The starting design is a 121-residue nanobody that lies across a mostly β-stranded face of a DUF1850 domain-containing protein from Rhodobacterales, making contact through all three CDRs. All structures are modelled, and every statement about binding is a computed prediction rather than a measurement.

Target, possibly one domain of the protein: MTGRDRRKRTASVVPALVAMIFGMGGPLPAHACKVTGLSVVRLTDDTVLARAQAQEFTLIWRHSVTLTPVYAAYAIDADGTLRQTEERFAAHGPGMAFGGEGWQIRGDQMVLTLNRPIPQLILRSDIPHQNRLIAGDTEIDLTRWPGVPLEIRATPCKDPVR

Starting nanobody: EVQLVESGGGTVQPGGSLRLSCEVSGTNIRIIEMGWDRQAPGKQRELVATIMSNGSPNYADSVKGRFAISRDKDKNTVYLEMNNLKPEDTAVYYCDVIYKYPGSSRVYKSWGQGTQVTVSS

Numbering is sequential along each chain, not an antibody scheme, and all mutations are in the binder. Binder E33 in CDR1 pairs with target R62 and R132, while CDR2 reaches target Q130, R132 and E139. CDR3 runs from target D137 across the strand residues T58, I60, Y71 and I134 to E86 and R88.

The first step, Y108K/K109G/S110M in CDR3, is predicted to weaken binding greatly, and no reliable pose emerges. Binder Y108 only grazed target R88, K109 rested on P69 near R62, and S110 had no lasting contact. A lysine near R88 may be repelled, and glycine may loosen the loop, but the effects cannot be separated.

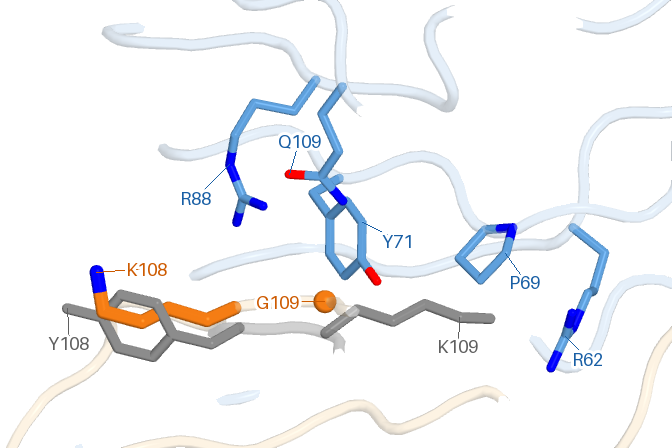
Binder K109G and Y108K near target R62, P69, Y71 and R88, with old side chains gray, new ones orange and target residues blue. In every panel, a dashed line is a polar contact in that particular model; only those that persist from model to model count as bonds in the text.

R30V/K100M brings a large predicted loss, again without a dependable pose. Binder R30 in CDR1 only brushed target D137, but K100 in CDR3 lay against I134, hydrogen-bonded to the G136 backbone and formed a salt bridge with D137. Methionine keeps a long nonpolar chain but lacks the charged tip, which plausibly accounts for much of the loss.

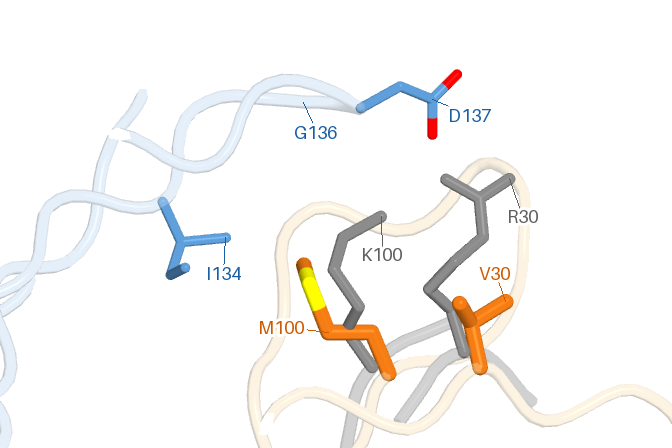
Binder K100M and R30V, laid onto the earlier pose, with target I134, G136 and D137.

With S56A/N58L in CDR2, predicted affinity increases. Binder A56 lightly touches target Q130, where serine had no stable contact, and L58 leans on Q130 as asparagine did. Less polar side chains may be cheaper to bury here, though the contacts change little. This variant becomes the running best.

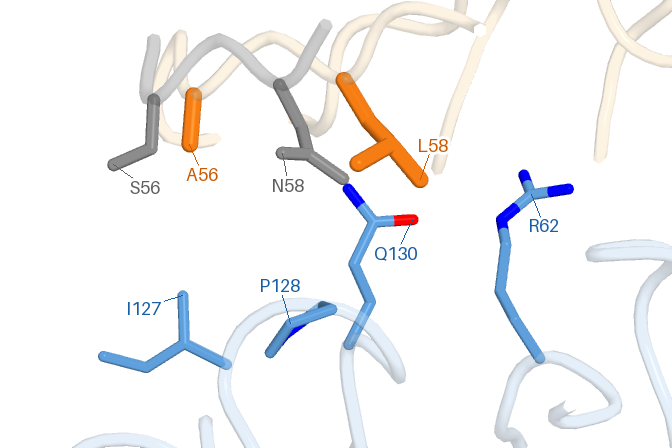
Binder N58L and S56A beside target R62, P128 and Q130.

E33D/P102R leaves predicted affinity essentially unchanged and is not kept. The shorter binder D33 retains the salt bridges to target R62 and R132, and R102 in CDR3 skims D137 just as proline did. Binder T50 gains a hydrogen bond to R62 and L58 reaches R62 and L67, without net benefit.

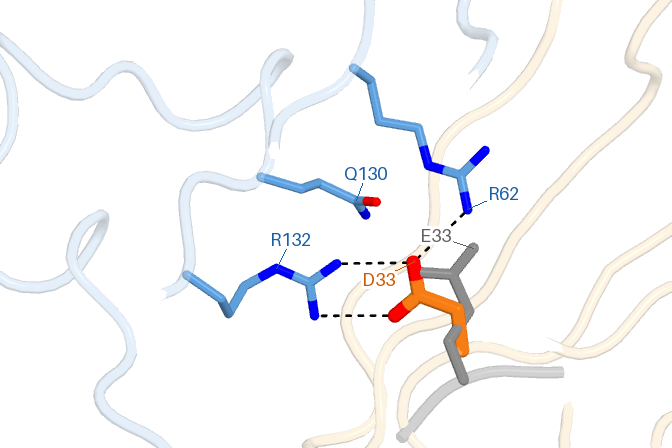
Binder E33D with target R62, Q130 and R132.

T50R/I98L is predicted to diminish binding. Binder T50 in CDR2 was in slight contact with target R62 and Q130, whereas R50 presses against R62, bringing positive charges together. In CDR3, L98 keeps the contact with target P69 and adds Y71, so repulsion at position 50 is the likelier cause.

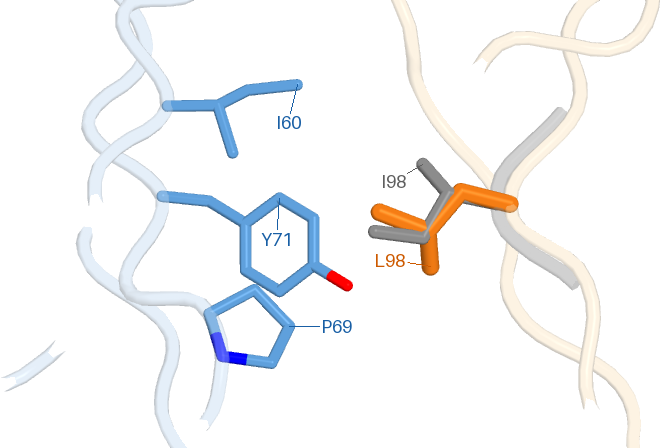
Binder I98L with target I60, P69 and Y71.

The calculation finds little difference for M52N/P102R/K109R, and the running best stands. Binder N52 in CDR2 largely gives up methionine's contacts with target Q130 and R132, and R102 again only skims D137. Binder R109 settles on P69, though near the like-charged R62. Binder E33 loses its salt bridge to R132 while S53 gains a hydrogen bond to it, so the changes may cancel.

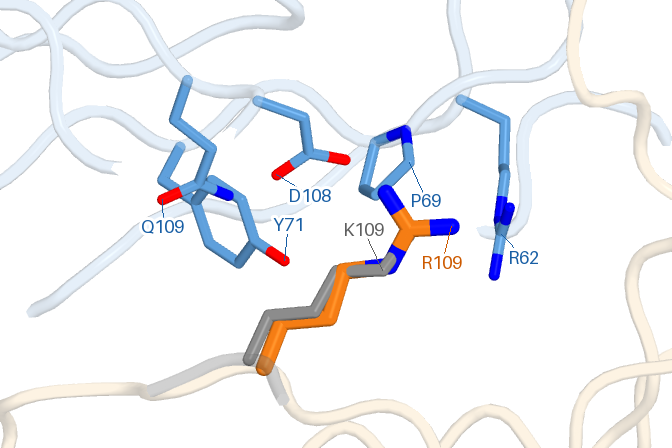
Binder K109R with target R62, P69, Y71 and D108.

E33D/Y108E is predicted to strengthen binding and is carried forward. Binder D33 holds both target arginines, T50 and L58 gain the same contacts as with E33D/P102R, and V107 loses touch with target T58 and I60. Binder E108 sits at the edge of target R88, where tyrosine now had no steady partner. Since the earlier E33D variant was neutral, attraction between E108 and R88 may contribute, although no salt bridge forms.

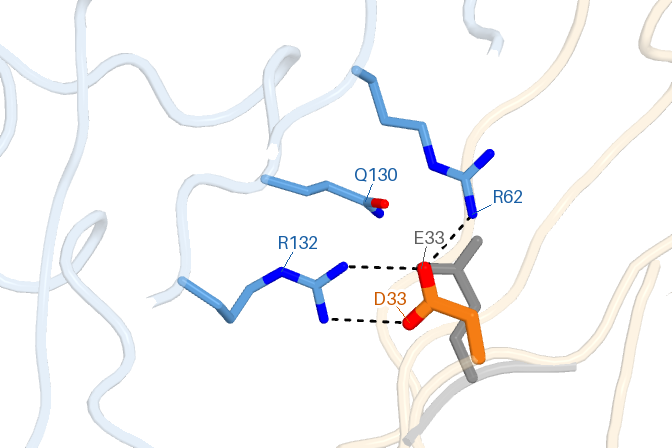
Binder E33D with target R62, Q130 and R132.

For L58I/S105Q, predicted affinity decreases sharply. Binder I58 keeps leucine's contacts with target R62, L67 and Q130. In CDR3, S105 fitted against target E56 and F57 and hydrogen-bonded to T58 and the backbones of E56 and G136. Glutamine retains only the E56 contact and the G136 bond, suggesting that it is too long for this site.

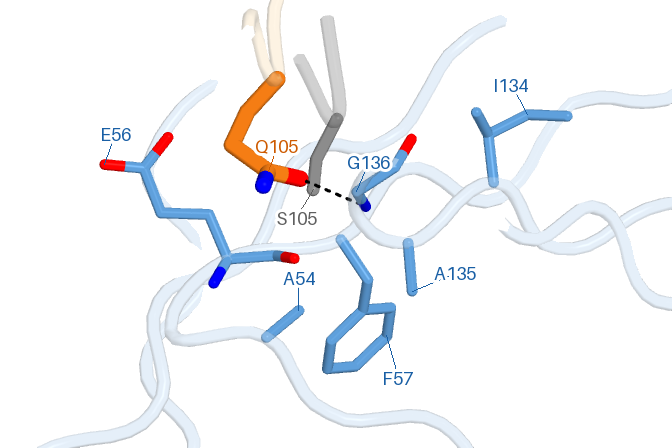
Binder S105Q with target E56, F57, I134 and G136.

L58W/K100Q is strongly disfavored by the calculation, and the pose shifts. Binder W58 leaves target R62 and Q130 to lie on L67 and T68 and bond to the T66 backbone. Binder Q100 keeps the G136 hydrogen bond but loses I134 and the D137 salt bridge, and binder D33 and T50 lose their bonds to R62. Both the bulky ring and the missing charge could be responsible.

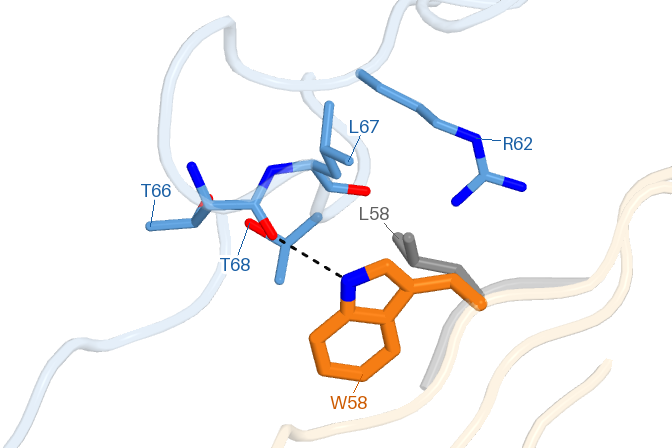
Binder L58W with target R62, T66, L67 and T68, the old binder laid onto the new pose.

I32V/S105G is predicted to weaken binding substantially. Binder V32 in CDR1, like isoleucine, makes only glancing contact with target R132, I134 and E139. Binder G105 bonds to target T58 through its backbone, but serine's contacts with E56, F57 and G136 disappear. Together with S105Q, this suggests a site that needs a small hydrogen-bonding side chain.

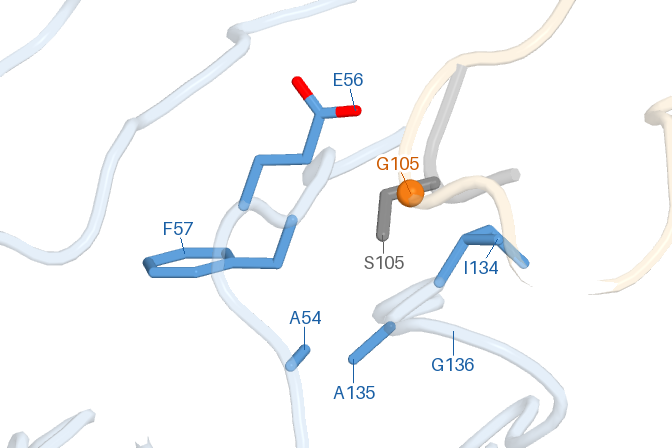
Binder S105G with target E56, F57, I134 and G136.

M52N/I98L/K109R gives a predicted gain and becomes the running best. Binder N52 hydrogen-bonds to target Q130, giving up methionine's contact with R132. Binder L98 keeps P69 but not I60 or Y71, and R109 exchanges lysine's salt bridge to target D108 for contact with P69 near R62. Elsewhere, binder N54 bonds to D141 and L58 moves from L67 to P128. Each mutation appeared earlier without a gain, so the benefit may depend on the combination or on the D33/E108 background.

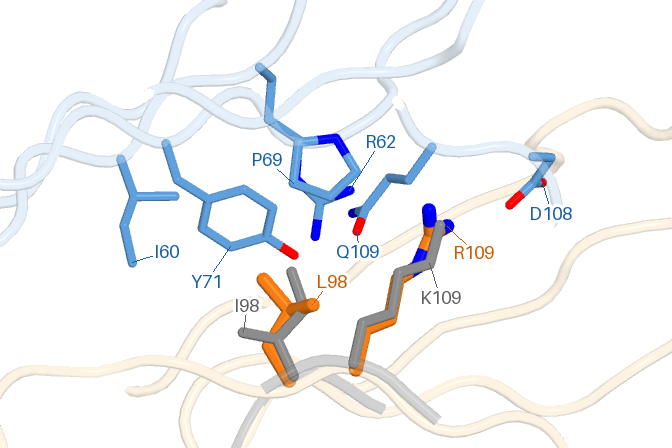
Binder I98L and K109R with target I60, R62, P69, Y71 and D108.

N54T/Y59S in CDR2 has no clear effect on predicted binding and is set aside. Binder T54 loses the hydrogen bond to target D141, N52 loses its bond to Q130, and S59 grazes L67 as tyrosine did. These hydrogen bonds appear to add little.

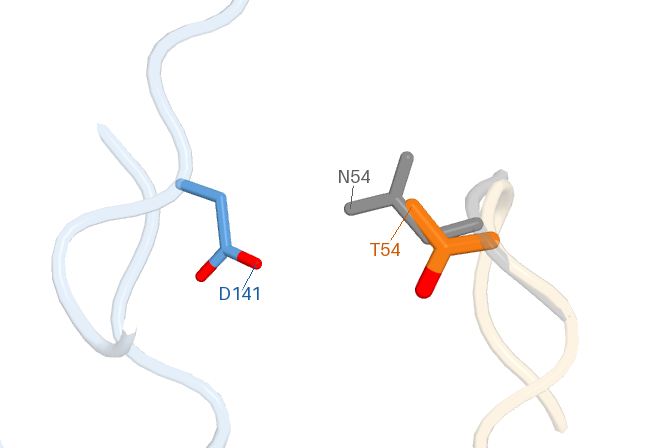
Binder N54T near target D141.

Predicted affinity also holds level with N52G/Y59F/V107I, which is not adopted. Binder G52 drops the contact with target Q130, and F59 remains marginal at L67. In CDR3, I107 reproduces valine's contacts with target I60, Y71 and I134 and its backbone bond to R88, so this hydrophobic patch seems to accept either branched residue.

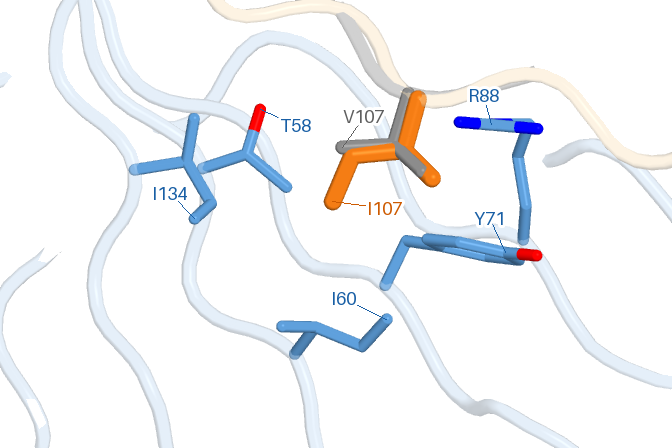
Binder V107I with target T58, I60, Y71, R88 and I134.

L58Y/L98V produces a large predicted loss. Binder Y58 keeps target R62 but trades P128 and Q130 for L67, while V98 moves from P69 to Y71. The salt bridge from binder D33 to R62 is lost, and binder D37 comes close to the like-charged target D108. As with tryptophan, the ring may disturb the arrangement around R62.

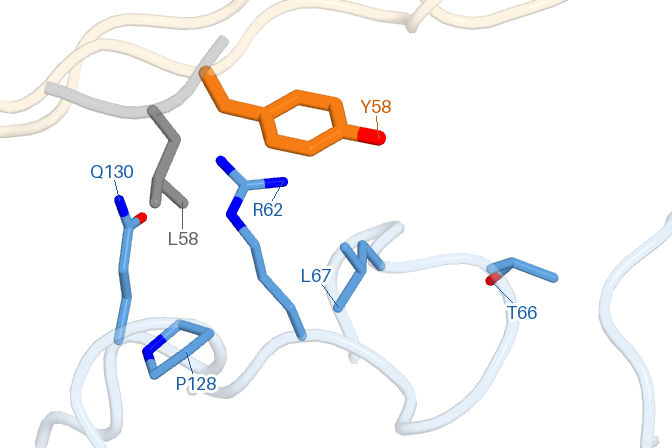
Binder L58Y with target R62, L67, P128 and Q130.

L58Y/R109K is predicted to diminish binding markedly. Binder Y58 rests on target L67 and P128, away from R62 and Q130, and K109 only brushes P69, Y71 and D108. The hydrogen bonds from binder T50 to R62 and N52 to Q130 vanish. Because lysine at 109 served in earlier running bests, tyrosine is the likelier cause.

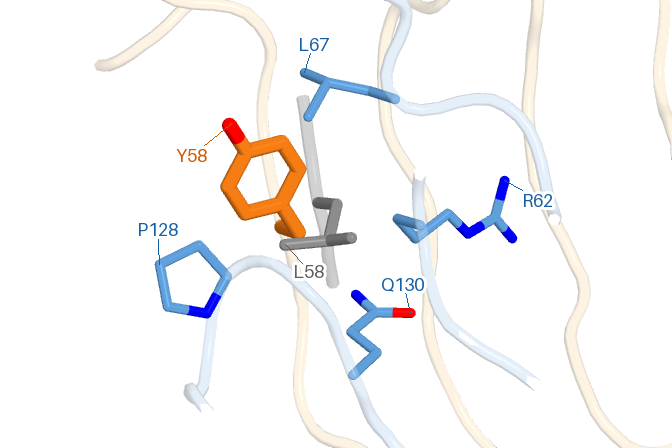
Binder L58Y with target R62, L67, P128 and Q130.

The best design overall carries E33D/M52N/S56A/N58L/I98L/Y108E/K109R. It has a confidently modelled interface and is predicted to bind far more strongly than the start.

Final nanobody: EVQLVESGGGTVQPGGSLRLSCEVSGTNIRIIDMGWDRQAPGKQRELVATINSNGAPLYADSVKGRFAISRDKDKNTVYLEMNNLKPEDTAVYYCDVLYKYPGSSRVERSWGQGTQVTVSS

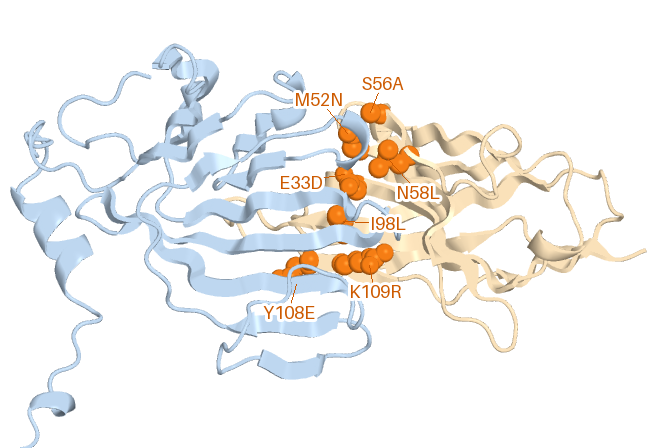
The final complex, with the target pale blue, the binder pale orange and side chains that differ from the start as orange spheres.

For this target, the predictions favor an acidic residue at binder position 33 between target R62 and R132, lysine at 100 spanning I134, G136 and D137, and serine at 105 against the E56–T58 strand. They favor leucine at binder 58 beside target R62, P128 and Q130, leucine or isoleucine at 98 on P69, and valine or isoleucine at 107 over I60, Y71 and I134. Glutamate at binder 108 near target R88 may help, while positions 52, 54, 59 and 102 appear tolerant. Predicted losses accompany aromatic rings at binder 58, neutral residues at 100, glycine or glutamine at 105, and positive charge at 50 or 108. Because every step combines mutations, these preferences for individual positions remain inferences.